# Fitting a nanobody to a Streptomyces DUF2283 protein

How does a binder cover a greasy patch without stranding the polar groups around it? This site on a DUF2283 domain-containing protein from Streptomyces mixes valine, isoleucine and phenylalanine with acidic residues and exposed backbone, which are costly to take out of water without a new partner. Every structure and effect described here is a prediction, and none rests on a binding experiment.

Target sequence: MSPLRYELVFSDDTGTTEDVVVVERTPLTGSGGHPVYADPTGIIRAEISDRDEVRILATGAHQEVSRQVRARALPDPEPEDPSSAAA

Starting nanobody: EVQLLESGGGEVQPGGSLRLSCAASGFTFSDYAMSWYRQAPGKQREWVSVIFPRGLTYYAESVKGRFTISRDNAKNTLYLQMSSLRAEDTAVYYCARSGRDGTGFLPDSWGQGTLVTVKP

The predicted pose of the binder on its target:
Amino acid sequence: MSPLRYELVFSDDTGTTEDVVVVERTPLTGSGGHPVYADPTGIIRAEISDRDEVRILATGAHQEVSRQVRARALPDPEPEDPSSAAA
Amino acid sequence: EVQLLESGGGEVQPGGSLRLSCAASGFTFSDYAMSWYRQAPGKQREWVSVIFPRGLTYYAESVKGRFTISRDNAKNTLYLQMSSLRAEDTAVYYCARSGRDGTGFLPDSWGQGTLVTVKP
Repeated sequence: MSPLRYELVFSDDTGTTEDVVVVERTPLTGSGGHPVYADPTGIIRAEISDRDEVRILATGAHQEVSRQVRARALPDPEPEDPSSAAA
Repeated sequence: EVQLLESGGGEVQPGGSLRLSCAASGFTFSDYAMSWYRQAPGKQREWVSVIFPRGLTYYAESVKGRFTISRDNAKNTLYLQMSSLRAEDTAVYYCARSGRDGTGFLPDSWGQGTLVTVKP
């Protein structure tokens, strides 16, 4: 299923500096039919496809200079362990 | 102890400009996202802009194109250059240190604020 969290990695034009923003899955679905992710403040929201393609969504906040952005799925947090019931 | 001290507020006519500063101490400034918030009389505090350690910036729609956030990591100072000021920009402006952990950039420390008044 879709990852619970992503890192959004914003690179400058030189590709040498990166700012990272962690976003979490919301219950919302974007216009492209993929889950919406947001940071806890709601300032940065993105629709992220099942191929990790990211589209930054309008939130009333604007990135001043366009940056390259890519999404990297984070490992899920410590899951409920359904296999422990089999033991 | 984290300390954030805003300065540069004052009274200005519509269309005018001001530059706010926030002197930071007590932490490694260059590691944190830094934000400006504002609170108009009788209203809730609202986010204005954020700048990340390596220069990523975001602005509220209401200030885009008029305000510029910047930082000088060598001087531990955050700035907000405000231009084309309007009466609705009248507020107390707060410097905030935003978090950097897995919960994103939620503010965890605040300055005491500096008042900006744009005359009607």

Numbering is sequential along each chain, not by an antibody scheme. The nanobody meets the target through its CDR2 and CDR3 loops and nearby framework. Each candidate is made from, and compared with, the parent, meaning the best design so far.

## Tyrosine in place of Arg54

Q: How does an aromatic ring fare at this CDR2 position?

A: Predicted affinity is about unchanged, so the parent stays. Arg54's salt bridge to target Asp19 and hydrogen bond to the Glu18 backbone disappear. Tyrosine lies against target Thr17, Glu18 and Asp19, and its backbone adds a bond to Arg67, which may compensate.

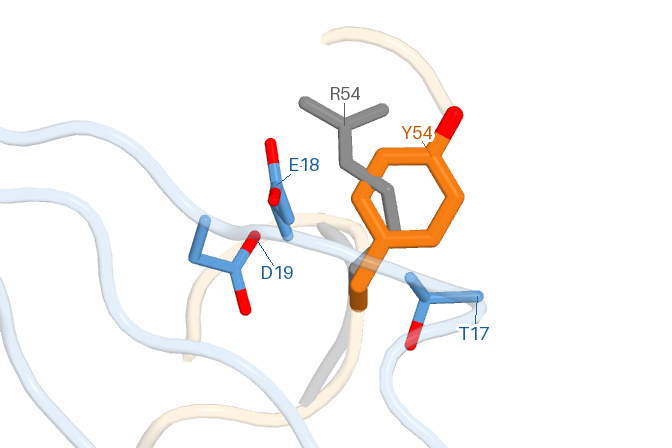
Tyrosine (orange) in place of Arg54 (gray), with target Thr17, Glu18 and Asp19 (blue). Only one of the repeated predictions is pictured each time, with dashes for its possible hydrogen bonds; the text goes by what most predictions agree on, which may be fewer bonds.

## Arginine in place of Asp101

Q: What does reversing a CDR3 charge do?

A: It is expected to enhance affinity, and this candidate becomes the parent. Neither residue touches the target consistently, so contacts do not explain the gain. A more positive loop may simply suit an acidic target.

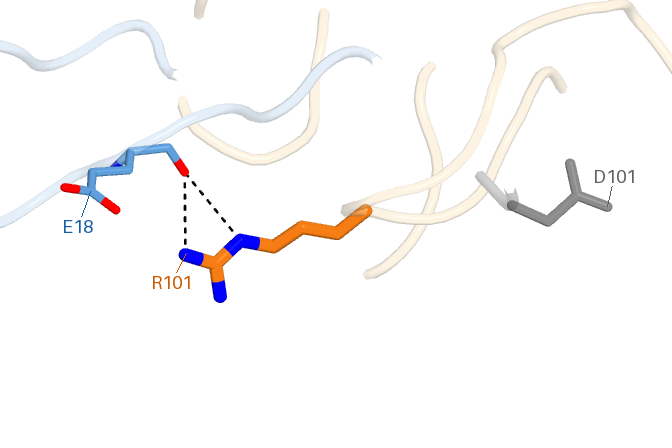
Arginine in place of Asp101 near target Glu18, with the old binder overlaid on the new pose.

## Lysine in place of Gly55, glutamine in place of Tyr59, tyrosine in place of Thr103

Q: What follows from editing both loops at once?

A: The modelled interaction holds level, and the edits are dropped. Position 59 loses its side-chain contacts with target Glu64 but keeps its backbone bond to His62. The backbone of Lys55 adds a bond to target Arg67, while Tyr103 finds no lasting partner.

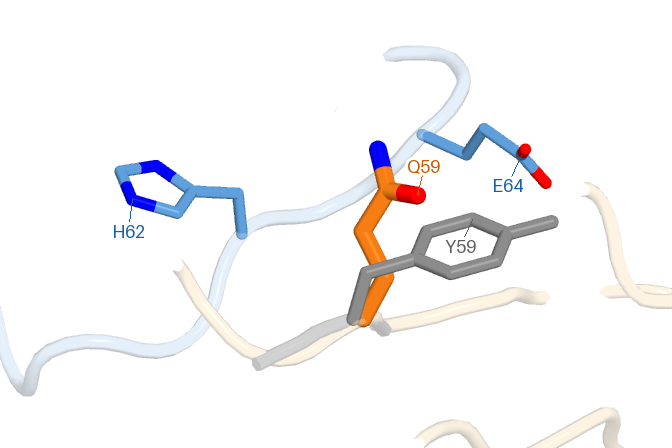
Glutamine in place of Tyr59, with target His62 and Glu64.

## Histidine in place of Arg101

Q: How does a mostly neutral ring compare with arginine?

A: It scores about even with the parent, so Arg101 remains. Histidine rests against target Val20, where arginine has no regular contact, but an extra contact need not bring a predicted gain.

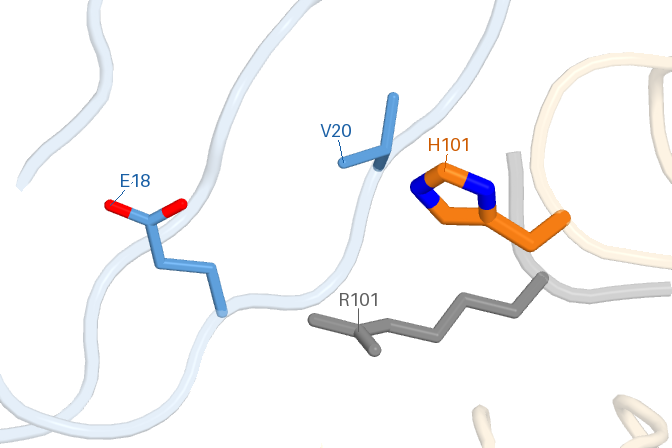
Histidine in place of Arg101, with target Glu18 and Val20.

## Threonine in place of Phe52, leucine in place of Gly102, tryptophan in place of Phe105

Q: What if CDR2 loses bulk while CDR3 gains it?

A: The predicted loss is large, and the candidate is set aside. In the parent, both phenylalanines touch target Val21, and Phe105 also covers target Ile43 and Ile44. The candidate cannot be placed reliably, and no single edit can be blamed.

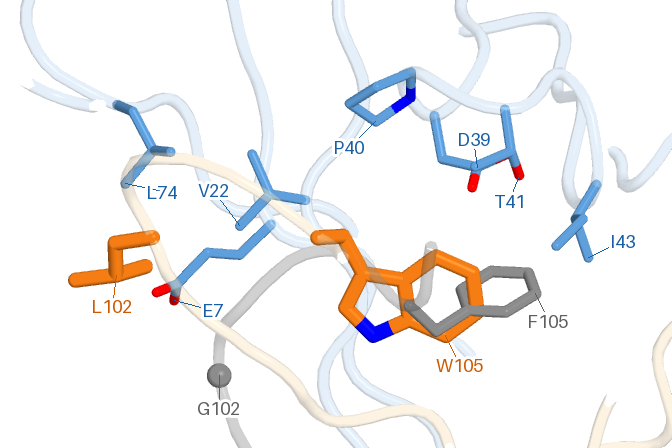
Tryptophan in place of Phe105 and leucine in place of Gly102, with target residues including Val22, Asp39, Thr41 and Ile43.

## Phenylalanine in place of Tyr59

Q: Does this CDR2 hydroxyl matter?

A: Removing it leaves predicted affinity much the same, and Tyr59 stays. The hydrogen bond to target Glu64 goes, but the ring still leans on that residue and the backbone still pairs with target His62. The hydroxyl appears dispensable.

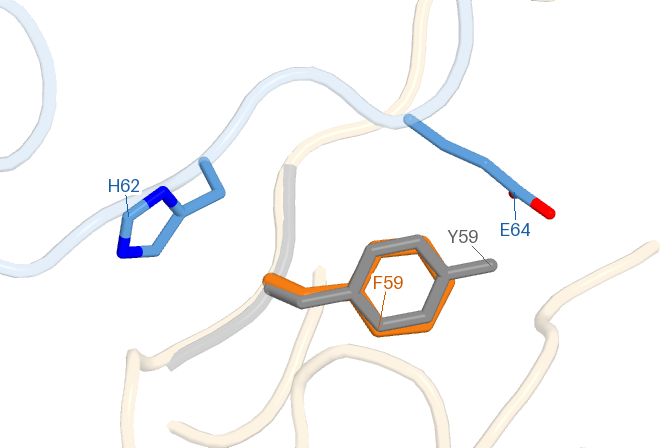
Phenylalanine in place of Tyr59, with target His62 and Glu64.

## Leucine in place of Arg54

Q: How does a branched hydrocarbon do here?

A: It is expected to reduce affinity and is not kept. Both residues touch target Thr17, Glu18 and Asp19 and make the same backbone bonds, so the contacts offer no explanation. Since tyrosine is tolerated, lost charge alone is an unlikely cause.

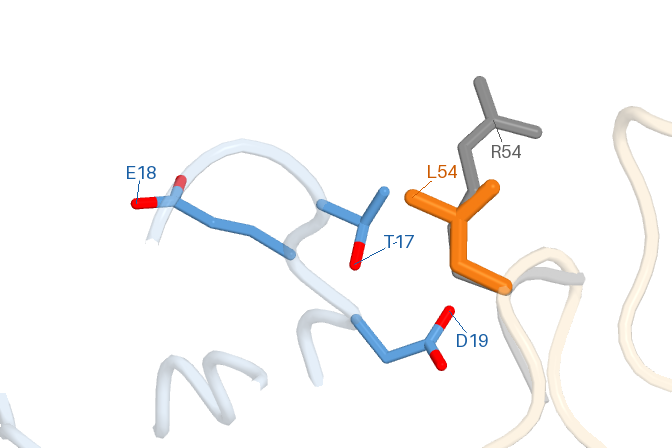
Leucine in place of Arg54, with target Thr17, Glu18 and Asp19.

## Asparagine in place of Arg54

Q: And a short polar side chain?

A: The modelled interaction gets much weaker, so Arg54 stays. No dependable binding geometry emerges. Taken together, the variants suggest that lying along target Thr17 to Asp19 takes the reach and broad surface of arginine or tyrosine.

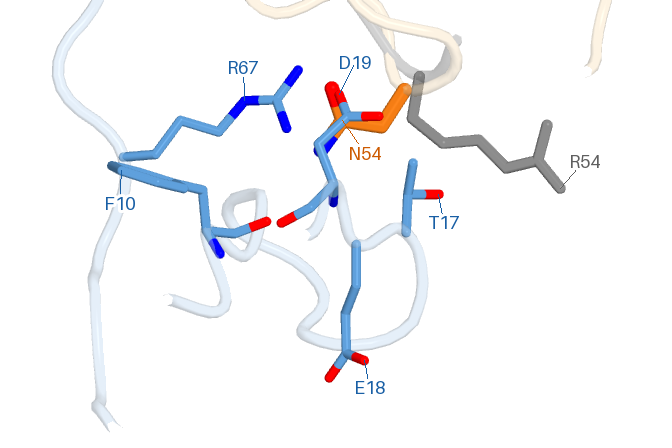
Asparagine in place of Arg54, overlaid on the parent's pose, with target Phe10, Thr17, Glu18, Asp19 and Arg67.

## Tyrosine in place of Gly102

Q: What happens when this CDR3 glycine acquires a ring?

A: The edit is expected to hurt and is dropped. Glycine grazes target Val20 and Val22, whereas tyrosine only brushes Val22, and binder Glu61 loses its hydrogen bond to target His62. The loop may need glycine's flexibility.

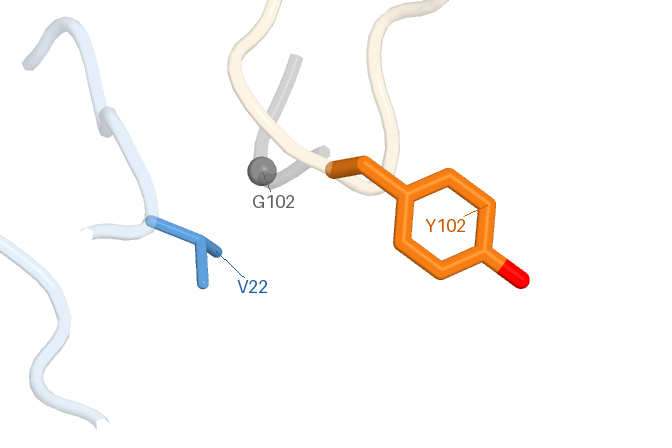
Tyrosine in place of Gly102 near target Val22, with the old binder overlaid on the new pose.

## Histidine in place of Arg101, isoleucine in place of Gly104, phenylalanine in place of Leu106

Q: How does a more hydrophobic CDR3 fare?

A: There is no clear predicted change, and the parent stands. His101 meets target Val20 and bonds to its backbone, and Ile104 settles against target Pro40. However, position 106 lets go of Pro40, and binder Phe105 leaves target Val21 and Ile44. The changes may cancel.

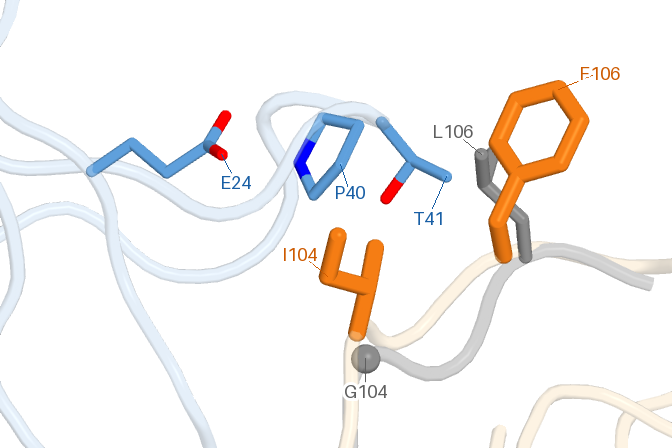
Isoleucine in place of Gly104 and phenylalanine in place of Leu106, with target Glu24, Pro40 and Thr41.

## Leucine in place of Tyr58

Q: What does a smaller hydrophobe do at this CDR2 position?

A: It brings a predicted loss and is not kept. Tyrosine spans target Ile43, Ile44, Ala61, His62 and Gln63, hydrogen bonding to the last. Leucine reaches only Ile44 and Gln63. Backbone bonds from binder Thr57 to target Glu64 and binder Glu61 to target Gly60 also vanish.

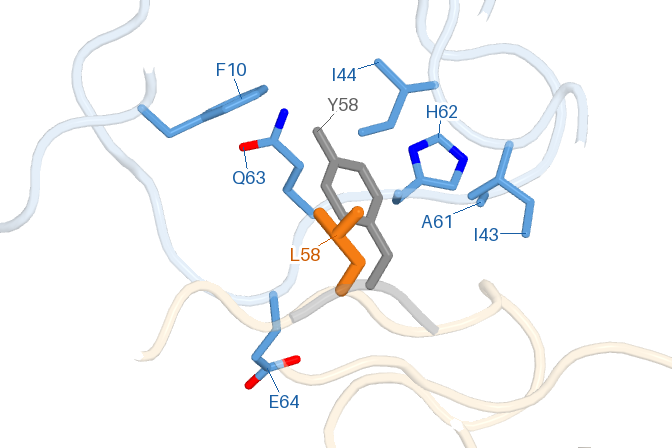
Leucine in place of Tyr58, with target Phe10, Ile43, Ile44 and Ala61 to Glu64.

## Threonine in place of Tyr58

Q: What about a hydroxyl on a short side chain?

A: This scores far below the parent, so Tyr58 stays. Threonine only skims the target, and binder Thr57 and Tyr59 lose their backbone pairing with target Glu64 and His62. The ring probably both fills this space and holds its neighbours in register.

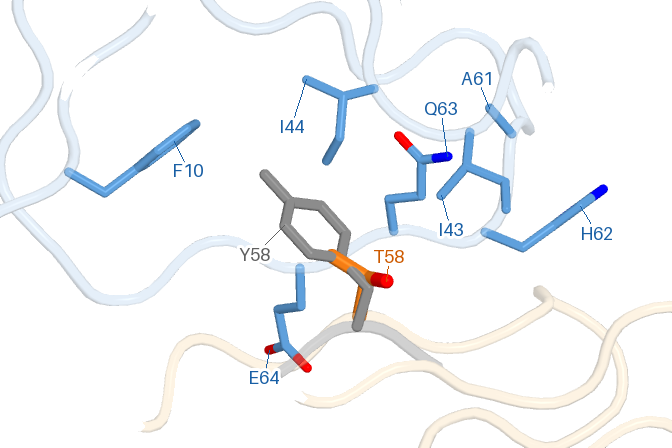
Threonine in place of Tyr58, with target Phe10, Ile43, Ile44 and Ala61 to Glu64.

## Arginine in place of Phe52, histidine in place of Gly55, glutamine in place of Leu56

Q: How does a more polar CDR2 suit this site?

A: It is expected to reduce affinity sharply and is discarded. In the parent, Phe52 covers target Val21 and Leu56 covers target Phe10, both beside target Asp19. Losing that nonpolar cover may matter, but the candidate's position is too uncertain to inspect.

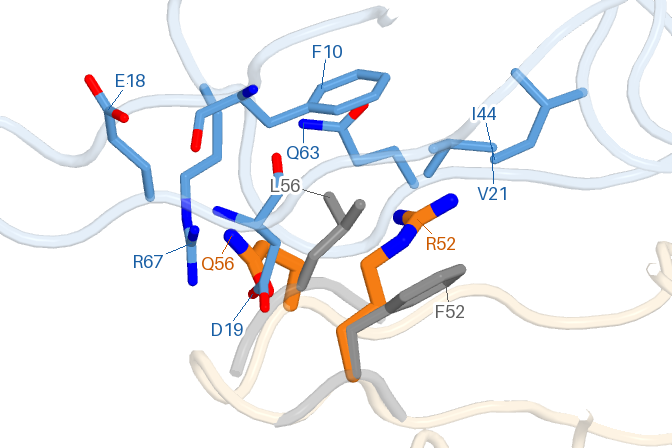
Glutamine in place of Leu56 and arginine in place of Phe52, overlaid on the parent's pose, with target residues including Phe10, Asp19 and Val21.

## Histidine in place of Phe52, glutamine in place of Leu56, glutamine in place of Tyr59

Q: What if the polar replacements are largely uncharged?

A: A large predicted loss results, and the parent stays. No trustworthy complex forms in the model. Gln59 is tolerated in an earlier combination, so suspicion falls on positions 52 and 56, which in the parent cover target Val21 and Phe10.

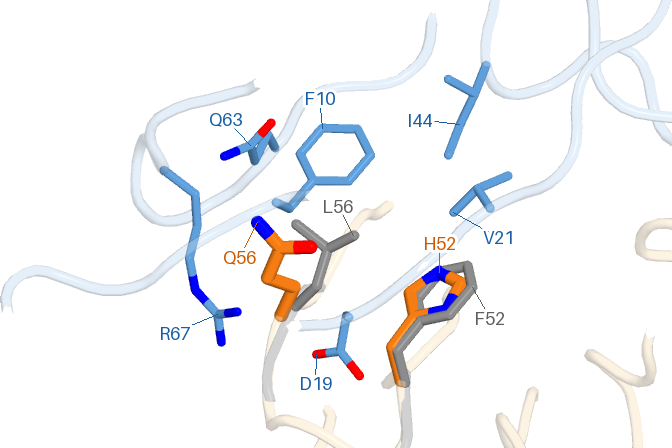
Histidine in place of Phe52 and glutamine in place of Leu56, overlaid on the parent's pose, with target residues including Phe10, Asp19 and Val21.

## Asparagine in place of Phe52, tryptophan in place of Gly55, methionine in place of Tyr58

Q: What does relocating CDR2's aromatic bulk do?

A: The modelled interaction gets far weaker, and nothing carries forward. Two rings that cover target Val21, Ile43 and Ile44 go together, and the binding arrangement becomes uncertain. The three effects cannot be separated.

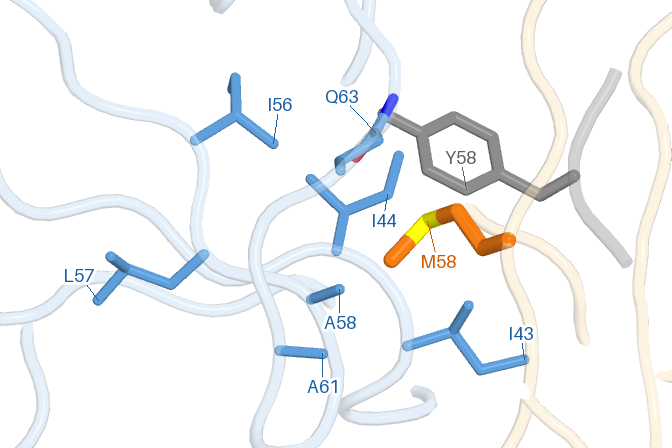
Methionine in place of Tyr58, with target residues including Ile43, Ile44, Ala61 and Gln63.

## Glutamine in place of Leu56

Q: What does this edit do alone?

A: It is expected to hurt badly, so Leu56 stays. Leucine nestles among target Phe10, Asp19, Gln63 and Arg67, whereas the glutamine candidate has no reliable placement. The spot seems to need a nonpolar side chain, and this edit could by itself account for both earlier losses that include it.

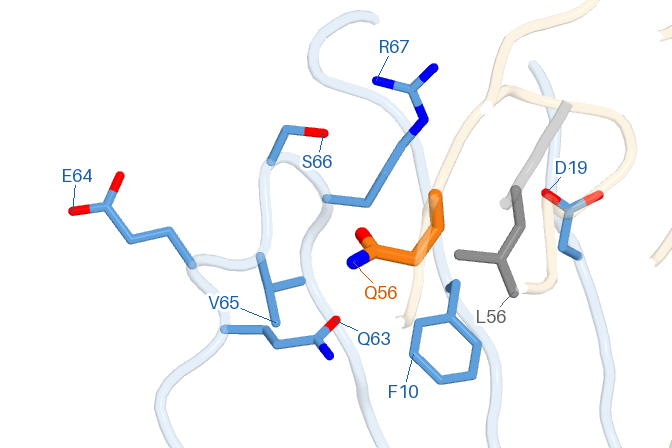
Glutamine in place of Leu56, with target Phe10, Asp19 and Gln63 to Arg67.

## Aspartate in place of Gly55, leucine in place of Gly104, histidine in place of Phe105

Q: What comes of replacing two glycines and swapping a ring?

A: The result is a predicted gain, and all three edits enter the parent. Asp55 keeps the backbone bond to target Asp19. Leu104 meets target Asp39, and binder Gly102 now pairs backbone to backbone with target Val22. His105 gives up phenylalanine's broad packing, and binder Leu106 leaves target Pro40 and Thr41. CDR3 seems to reseat itself, though no one edit can take the credit.

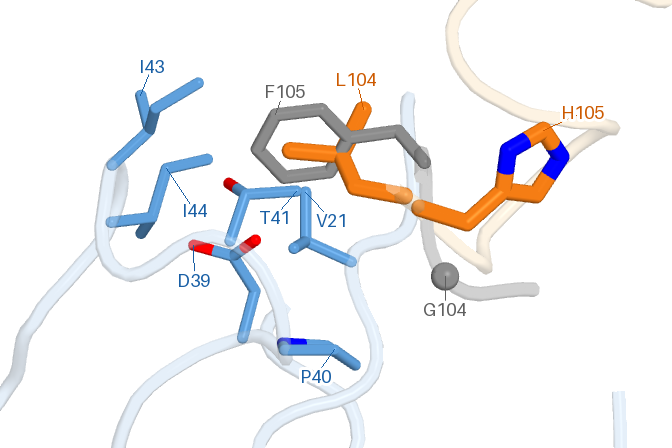
Histidine in place of Phe105 and leucine in place of Gly104, with target Val21, Asp39, Pro40, Thr41, Ile43 and Ile44.

## Phenylalanine in place of His105

Q: How does the original ring fare in the edited loop?

A: It is expected to help and is kept. Either ring only grazes target Thr41, so contacts leave the gain unexplained. The result suggests that the preceding improvement comes from Asp55, Leu104 or both.

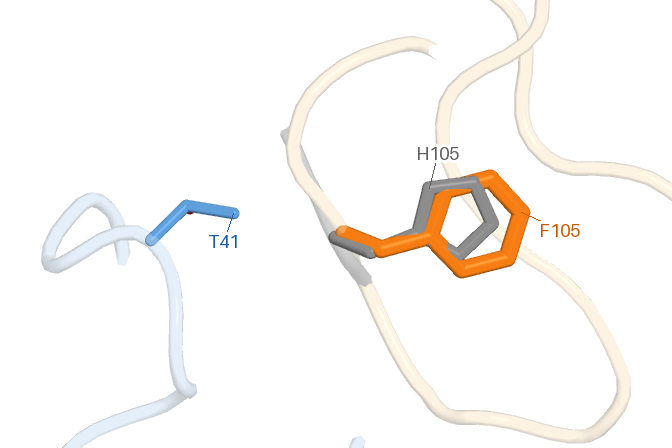
Phenylalanine in place of His105, with target Thr41.

## What this target wants from a binder

The best design carries aspartate in place of Gly55, arginine in place of Asp101 and leucine in place of Gly104. It scores far above the start, and its interface is predicted with confidence.

Final sequence: EVQLLESGGGEVQPGGSLRLSCAASGFTFSDYAMSWYRQAPGKQREWVSVIFPRDLTYYAESVKGRFTISRDNAKNTLYLQMSSLRAEDTAVYYCARSGRRGTLFLPDSWGQGTLVTVKP

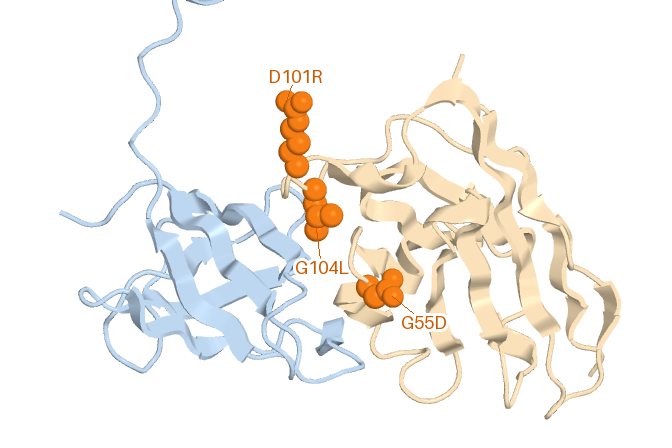
The final complex, with the target pale blue, the binder pale orange and side chains that differ from the start as orange spheres.

The predictions favor an interface carried by CDR2: nonpolar Leu56 against target Phe10, a large aromatic at binder position 58 over target Ile43 and Ile44, and arginine or tyrosine at binder position 54. Binder Phe52, over target Val21, looks worth keeping, although it is never edited alone. Binder positions 57, 59 and 61 pair with the target backbone, and position 59 tolerates other side chains.

In CDR3, they favor arginine or histidine over aspartate at 101, glycine at 102, phenylalanine over histidine at 105, and Leu104 together with CDR2's Asp55. They argue against shrinking binder positions 54 or 58, making 56 polar, or adding bulk at 102.